# Design review: a nanobody against a Paenibacillus DUF1292 protein

The target is a DUF1292 domain-containing protein from Paenibacillus, or possibly one domain of it.

Target sequence: MIAYGGTELKELRFERMEARIEPRDEQWIDVEVRFRLADGSVPPEGFEELSALLICTHDGEIFDIVPQDEGRDCEFRFTESEKQQLRSFYEREVRHRIG

Starting nanobody (VHH): ELQLVESGGGLVQAGGSLTVSCAASGFTSINSLMGWSRQAPGKERELVAAINDSGDTWYADTVKGRFTISRDNAKNTLYLQMNSLKPEDTAMYYCAKRHKYWGSLYYYWGQGTQVTVSG

Predicted starting complex, target first:
Amino acid sequence: MIAYGGTELKELRFERMEARIEPRDEQWIDVEVRFRLADGSVPPEGFEELSALLICTHDGEIFDIVPQDEGRDCEFRFTESEKQQLRSFYEREVRHRIG
Amino acid sequence: ELQLVESGGGLVQAGGSLTVSCAASGFTSINSLMGWSRQAPGKERELVAAINDSGDTWYADTVKGRFTISRDNAKNTLYLQMNSLKPEDTAMYYCAKRHKYWGSLYYYWGQGTQVTVSG
């Protein structure tokens, strides 16, 4: 994960990913992804419950991938490697459920 | 405290160009979707452009190819470059930030900047 202001922290590995699809409005669908952290991965200090939000268009394209703490926005970003783990899960297990 | 302040609006002739800016301060999160919305008199507000954390962009069909959204993270400023303006583009333009609490969506809005296209 990357802190707000550009400091890179240790890369996370996700496992046992599960998705909840929530159509939000005419423009966006939210895909909330919950997971366990693998191989001794730990979130940054102060996190209570790390999850991911995928902001998608109604045709199933991912527009944004952001971390959340207890379902709220936070001051962090995922790395490209972390985003790719979430994209791979989405394409494999979630995208066919949209639309 | 998040504040969004739009500027750069004005009167422009059809076919002309204009850039509007949004100065943002008090960011608590930068990984939410940001965008530009507009509202013409008697119409509903519509999202015209959006930009994500990685710089990927989305545009409404009515402005695609004419408008360009961009962001300068060092200045905490969002831009909308509007080219080939039409009278139909006349509206109040709002900088917007999408924010999520507990599955609820909230949008932060600035005061808006008026764009008027004559001709």

The site on the target includes a hydrophobic patch of Trp28, Ile55 and Phe63, the acidic Asp30 and Asp64, and a charged loop running from Glu70 to Arg77. The nanobody meets it with all three CDRs and a little framework.

Every structure and outcome here comes from computation, and none from experiment. Numbering is sequential along each chain and follows no antibody scheme. Below, target residues are labelled as such, and all others belong to the binder. Each variant is made from and compared with the template, the best design so far.

## CDR1 and the target's charged loop

The first variant combines Phe27His and Ser32Tyr. Phe27 only grazes target Glu75, while Ser32 hydrogen-bonds to target Asp73. In the prediction, the pair seems binding-neutral, so the starting design remains the template. His27 is just as peripheral, Tyr32 gives up the hydrogen bond, and Leu33 loses contact with target Ile55. The serine's bond appears to be dispensable.

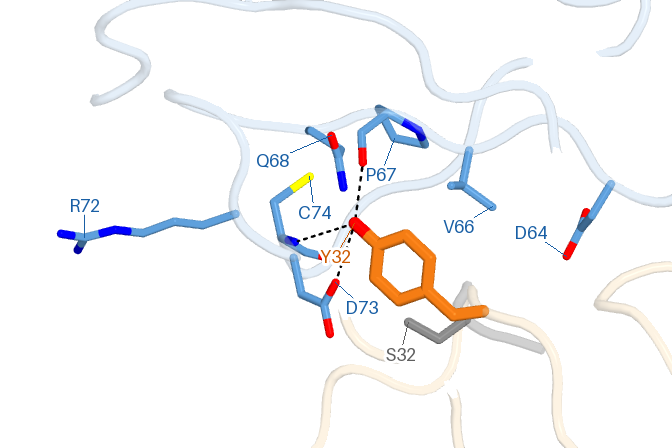
Ser32Tyr, with the old side chain in gray, the new one in orange, and target residues including Asp73 and Cys74 in blue. Dashes in these pictures mark polar contacts in a single prediction; the description keeps to bonds found in a majority of the models.

Phe27Arg comes next with Asn31Tyr, which replaces a residue that rests on target Val66 and hydrogen-bonds to the backbone of target Cys74 and Phe76. The predicted change in binding is an increase, and both substitutions enter the template. Tyr31 lies against target Tyr4 and Arg77, the Leu33 backbone bonds to target Asp64, and Arg98 reaches target Trp28. Arg27 stays marginal, so the new ring is the likelier contributor, although neither is tested alone.

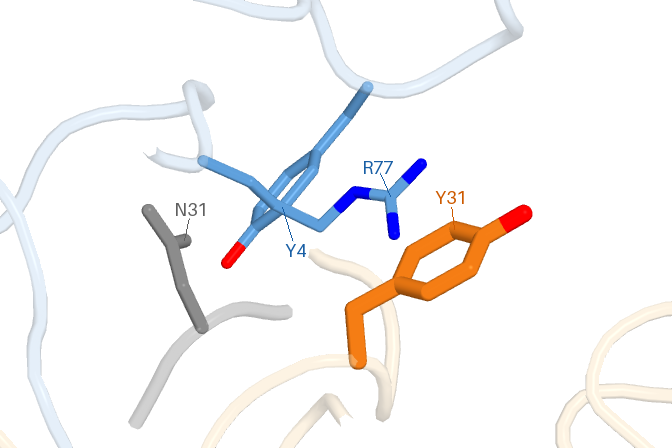
Asn31Tyr beside target Tyr4 and Arg77, with the old binder laid onto the new pose.

## CDR2 and CDR3 around target Phe63, Asp64 and Asp73

Ala50Ile enlarges a side chain that sits against target Trp28 and Phe63, and Tyr107Leu replaces a hydrogen-bond partner of target Asp25. With both, the modelled association deteriorates sharply, and the template is kept. Ile50 touches the same rings, but Leu107 has no stable contact and Leu33 separates from target Trp28 and Ile55. The branched isoleucine may wedge the surfaces apart, and the lost bond may add to the cost.

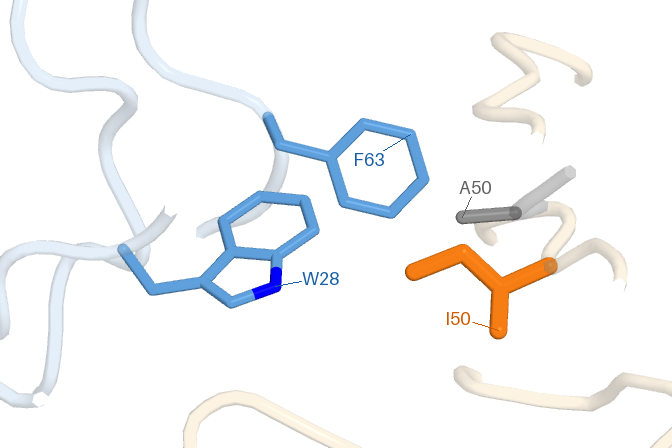
Ala50Ile with target Trp28 and Phe63.

Asn52Arg is paired with Tyr101Glu. Asn52 fits against target Phe63 and Asp64, bonding to the former's backbone, and Tyr101 leans on target Arg72. The predicted consequence for complex formation is a large loss, and neither is retained. The variant cannot be placed reliably on the target, so there are no contacts to interpret. Arginine may simply be too long for position 52.

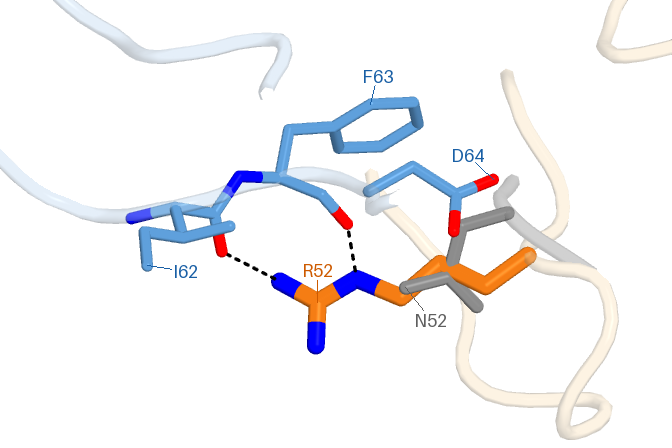
Asn52Arg with target Ile62, Phe63 and Asp64.

Tyr31Gln, Asn52Met and Thr57Trp together alter the ring on target Tyr4 and Arg77, the asparagine bonded to target Phe63, and a threonine that skims that same residue. The set seems to hurt predicted binding badly and is dropped. Again no dependable binding mode emerges. Crowding in CDR2 and removal of the ring are both plausible causes.

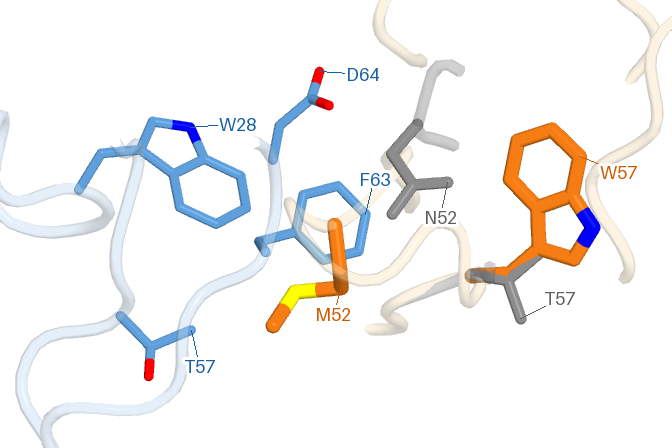
Asn52Met and Thr57Trp near target Trp28, Phe63 and Asp64, with the variant laid onto the earlier design's pose.

Asp53Lys accompanies His99Arg. Asp53 forms a salt bridge with target Lys83 but lies near the like-charged target Asp64, and His99 rests on target Asp73. Computed binding decreases, leaving the template unchanged. Lys53 meets target Tyr4, Tyr31 loses its hold on target Tyr4 and Arg77, and Arg99 hardly reaches target Asp73. The lysine may be displacing Tyr31.

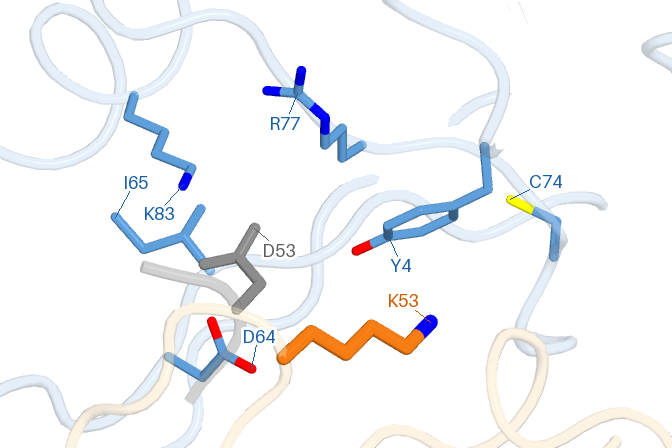
Asp53Lys among target Tyr4, Asp64, Arg77 and Lys83.

Asn52Val replaces the amide bonded to target Phe63, while Leu105Glu changes a residue with no lasting contact in this template. The association is predicted to deteriorate, and the pair is set aside. Val52 keeps the packing without the hydrogen bond, and Glu105 finds no partner. Ala50 parts from target Trp28 and Leu33 from target Asp64, suggesting that branched valine disturbs the local fit.

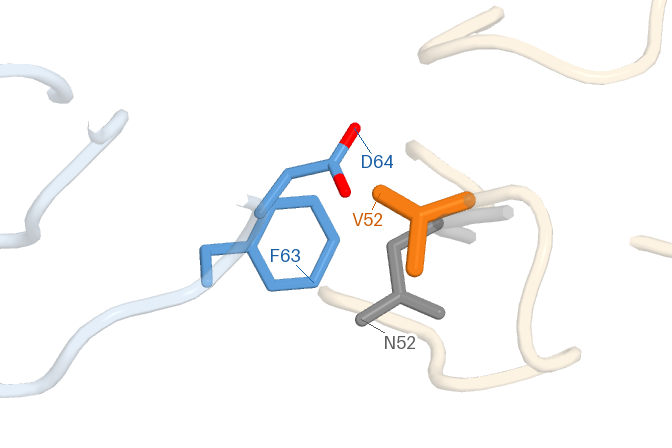
Asn52Val against target Phe63 and Asp64.

Asp53Thr and Lys100Asn each remove a charge. Asp53 sits between target Asp64 and Lys83. Lys100 forms salt bridges with target Glu22 and Asp30, touches target Leu53, and bonds through its backbone to target Asp73. For complex formation the computed result is a gain, and both join the template.

Thr53 hydrogen-bonds to target Asp64 through backbone and side chain, and contacts target Val66. Asn100 preserves the backbone bonds. Turning a repulsion into a hydrogen bond plausibly outweighs the lost salt bridges, though the two substitutions cannot be separated.

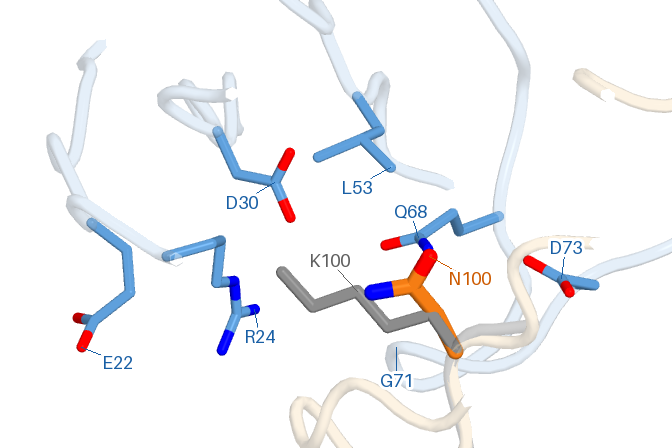
Lys100Asn with target Glu22, Asp30, Leu53 and Asp73.

Asn52Ser, Trp102Gly and Leu105Pro follow. Asn52 still bonds to target Phe63, Trp102 covers target Glu70 and Arg72, and Leu105 now touches target Arg24. The trio seems to help predicted binding and is carried forward. Ser52 packs against target Phe63 and Asp64 without the hydrogen bond, so that bond is evidently not required. Gly102 retains a backbone bond to target Gly71, Pro105 stays on target Arg24, and Asn100 gains a side-chain bond to target Asp73. Glycine and proline may help CDR3 adopt a better-fitting shape.

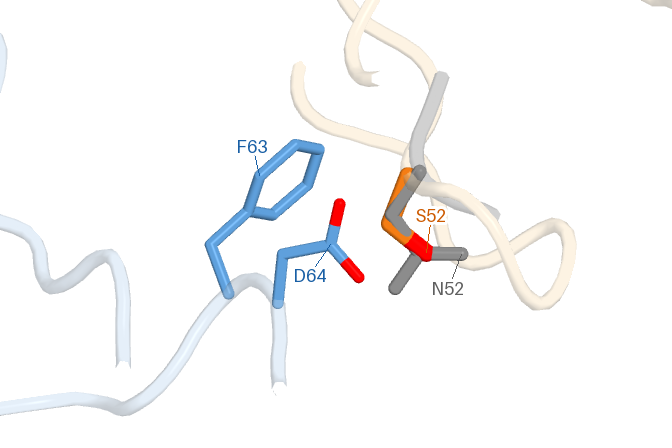
Asn52Ser next to target Phe63 and Asp64.

## The hydrophobic patch and its polar flanks

Arg98Asn and His99Asn change neighbours in CDR3. Arg98 lies on target Ile55 and forms a salt bridge with target Asp30, despite the positive target Arg24 nearby. His99 only brushes target Asp73. The modelled association weakens greatly, so the template stands. Both asparagines bond to target Arg24, but the binder shifts and Asn100 loses its backbone pairing with target Asp73. Arginine, with its long stem and charged tip, may be what holds the loop in register.

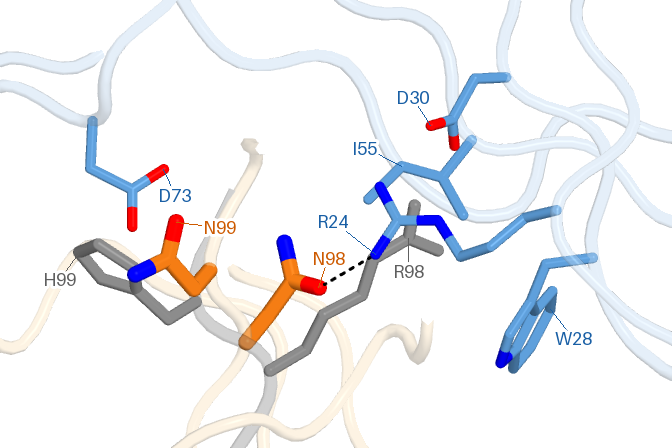
Arg98Asn and His99Asn with target Arg24, Asp30, Ile55 and Asp73.

Tyr31Met and Leu33Trp replace the ring on target Tyr4 and Arg77 and the leucine spanning target Trp28, Ile55 and Phe63. The expected effect on complex formation is a loss, and neither is kept. Met31 makes no consistent contact, and Trp33 touches the two aromatic residues but misses target Ile55. Flexible methionine is probably a poor stand-in for a flat ring, and tryptophan may be oversized.

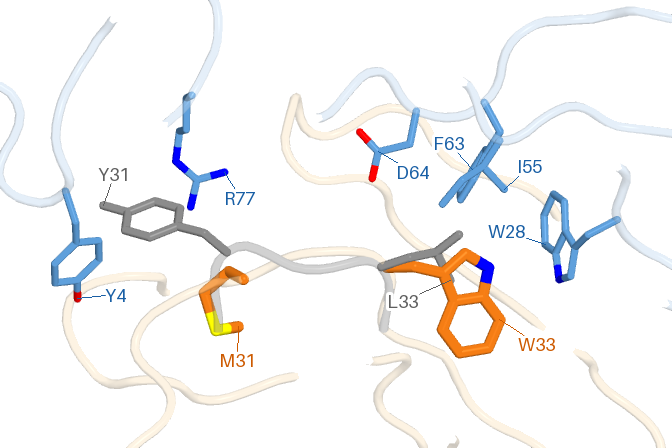
Leu33Trp and Tyr31Met with target Tyr4, Trp28, Ile55, Phe63 and Arg77.

Tyr31Trp enlarges the ring on target Tyr4 and Arg77, while Arg98Asn again removes the partner of target Asp30 and Ile55. Together they seem to hurt computed binding severely and are discarded. Trp31 extends onto target Ala3, Glu75 and Phe76, whereas Asn98 scarcely meets the target, and Leu33 and Ala50 leave target Trp28. Broader contact in CDR1 apparently cannot make up for the missing arginine.

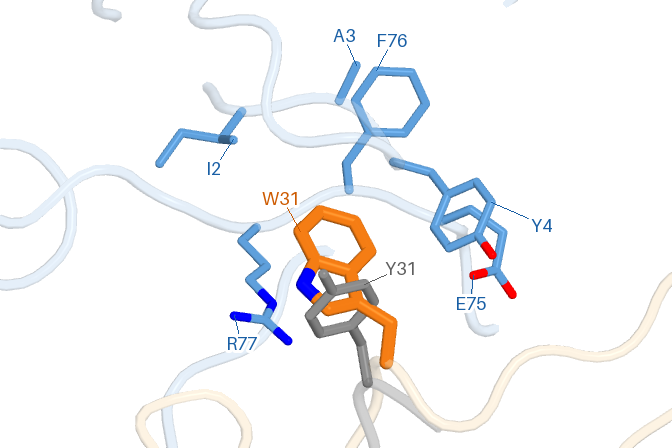
Tyr31Trp with target Ala3, Tyr4, Glu75, Phe76 and Arg77.

Thr53Ile and Arg98Leu put hydrophobic side chains in place of the partners of target Asp64 and Asp30, respectively. Predicted binding shows a large decrease, and the template stays. Ile53 touches target Val66 and Arg77 but bonds to target Asp64 only through its backbone. Leu98 merely grazes target Arg24 and Trp28. Both acids lose a polar side-chain partner, which probably costs more than hydrocarbon contact returns.

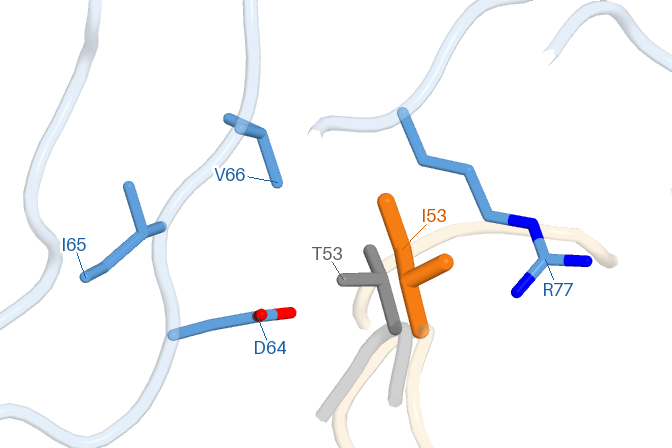
Thr53Ile with target Asp64, Val66 and Arg77.

Tyr31His puts a smaller ring where tyrosine meets target Tyr4 and Arg77, and Asp56Ile changes a residue at the fringe of target Phe63. The predicted association seems to hold, and the template is unchanged. His31 keeps contact with target Tyr4, and Ile56 settles on target Phe63. Histidine may suffice, or the added packing may offset a small loss.

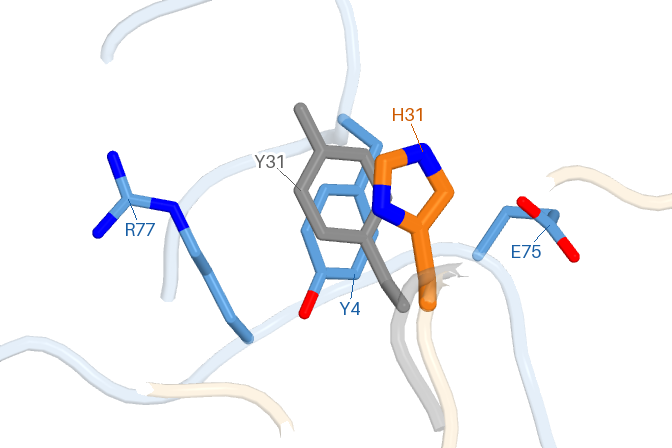
Tyr31His near target Tyr4, Glu75 and Arg77.

Thr53Val exchanges the hydroxyl bonded to target Asp64 for a methyl group, and Pro105Gly removes the ring resting on target Arg24. Modelled complex formation suffers a large loss, so neither advances. Val53 preserves the packing and backbone bond but lacks the side-chain bond, and Gly105 nearly loses contact. Since valine matches threonine in shape, the hydroxyl looks important, although a looser CDR3 could also be responsible.

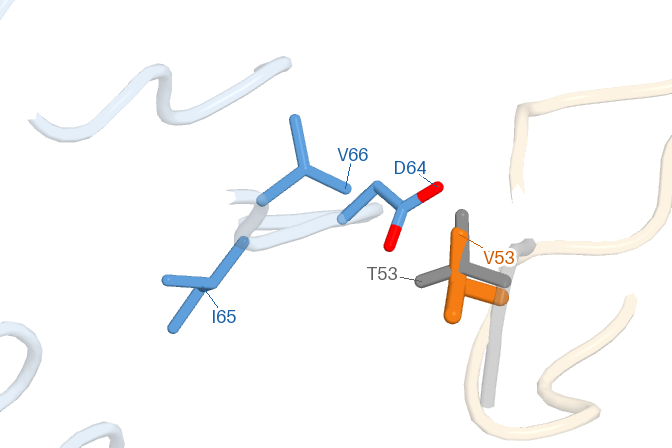
Thr53Val along target Asp64, Ile65 and Val66.

## The rim of the interface and binder position 33

Asp56Leu alters the residue skimming target Phe63, and Gly103Ser one whose backbone bonds to target Arg24. The pair looks binding-neutral in the model and is not adopted. Leu56 lies against target Phe63, and Ser103 keeps the backbone bond. Extra hydrophobic contact at position 56 seems to offer little.

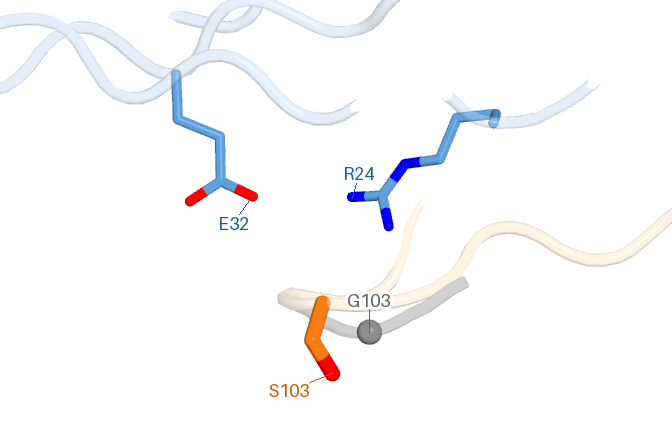
Gly103Ser with target Arg24 and Glu32.

Ser29Gly trims a residue just within reach of target Tyr4, while Leu33Asn replaces the leucine on the hydrophobic patch. Essentially no change in binding is predicted, and the template remains. Gly29 has no firm contact, and Asn33 hydrogen-bonds to target Asp64. Leu47 and Trp58 pick up target Trp28, and Lys97 pairs with target Asp73, which may compensate for the lost packing.

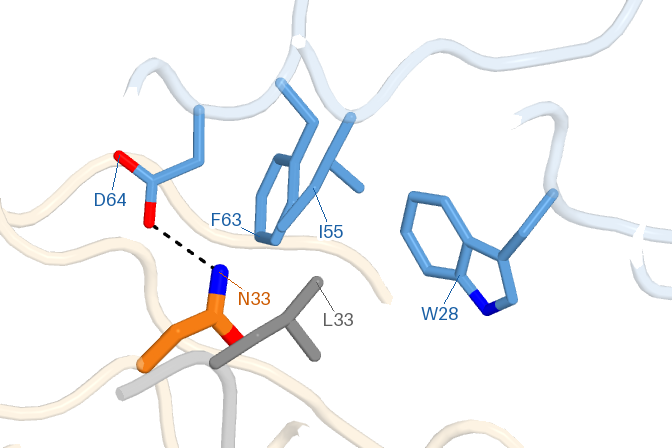
Leu33Asn with target Trp28, Ile55, Phe63 and Asp64.

Ser29Ile changes the same serine near target Tyr4, and Tyr101Asp replaces a residue that both packs against and hydrogen-bonds to target Arg72. With these, the computed association seems to improve, and the variant becomes the template. Local contacts do not explain this: Ile29 has no stable partner, and Asp101 only brushes target Gly71 and Arg72. The benefit may be indirect, since Tyr31 gains target Glu75 and Phe76, and Leu47 gains target Trp28.

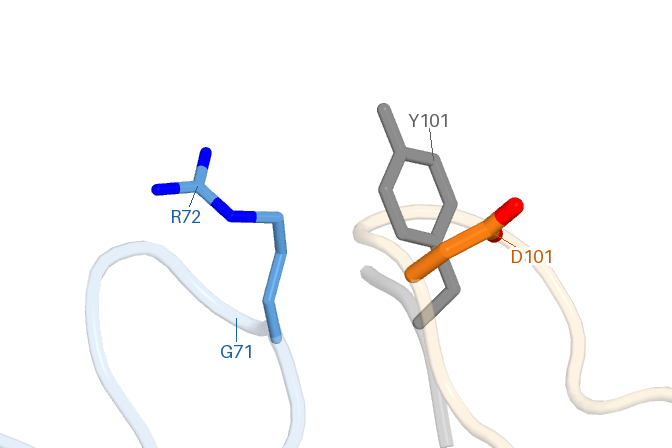
Tyr101Asp beside target Gly71 and Arg72.

Leu33Phe, Ser54Asp and Asp56Leu change the leucine on the hydrophobic patch, a serine lightly touching target Asp64 and Lys83, and the aspartate bordering target Phe63. They make no clear difference to predicted complex formation and are left out. Phe33 covers the same patch, and Leu56 rests on target Phe63. Asp54 forms a salt bridge with target Lys83 but approaches target Asp64 and Glu80, so attraction and repulsion may cancel.

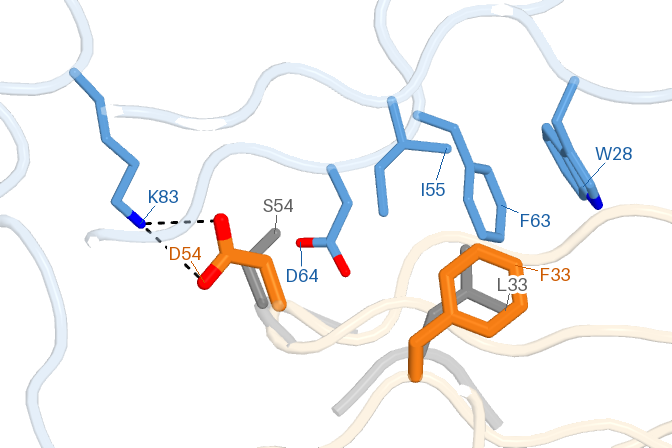
Leu33Phe and Ser54Asp with target Trp28, Ile55, Phe63, Asp64 and Lys83.

## The interface as a whole

The best design carries Phe27Arg, Ser29Ile, Asn31Tyr, Asn52Ser, Asp53Thr, Lys100Asn, Tyr101Asp, Trp102Gly and Leu105Pro. It is predicted to bind far better than the starting nanobody, and its interface is modelled with confidence.

Final sequence: ELQLVESGGGLVQAGGSLTVSCAASGRTIIYSLMGWSRQAPGKERELVAAISTSGDTWYADTVKGRFTISRDNAKNTLYLQMNSLKPEDTAMYYCAKRHNDGGSPYYYWGQGTQVTVSG

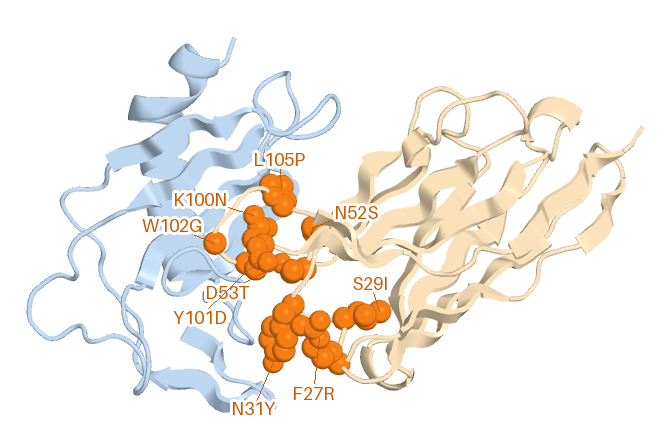
The final complex, with the target in pale blue, the binder in pale orange, and side chains that differ from the start as orange spheres.

Because substitutions always come in groups, preferences at single positions are inferences. The predictions most consistently favor Arg98, which lies across target Trp28 and Ile55 and pairs with target Asp30. They also favor threonine at 53 to hydrogen-bond with target Asp64, an aromatic ring at 31 against target Tyr4, and small side chains at 50 and 52 beside target Phe63. Leu33, Leu47 and Trp58 complete the cover of the hydrophobic patch. CDR3 holds target Gly71 and Asp73 largely through its backbone, and does well with Asn100, Gly102 and Pro105.

Positions 27, 29 and 56 appear permissive, and 33 accepts phenylalanine or asparagine in the combinations tried. The predictions argue against replacing Arg98, putting long or branched side chains at 50 or 52, removing the ring at 31, or trading the hydroxyl at 53 for hydrocarbon. Overall, they favor a compact CDR2 and well-placed polar partners for the target's aspartates over added bulk.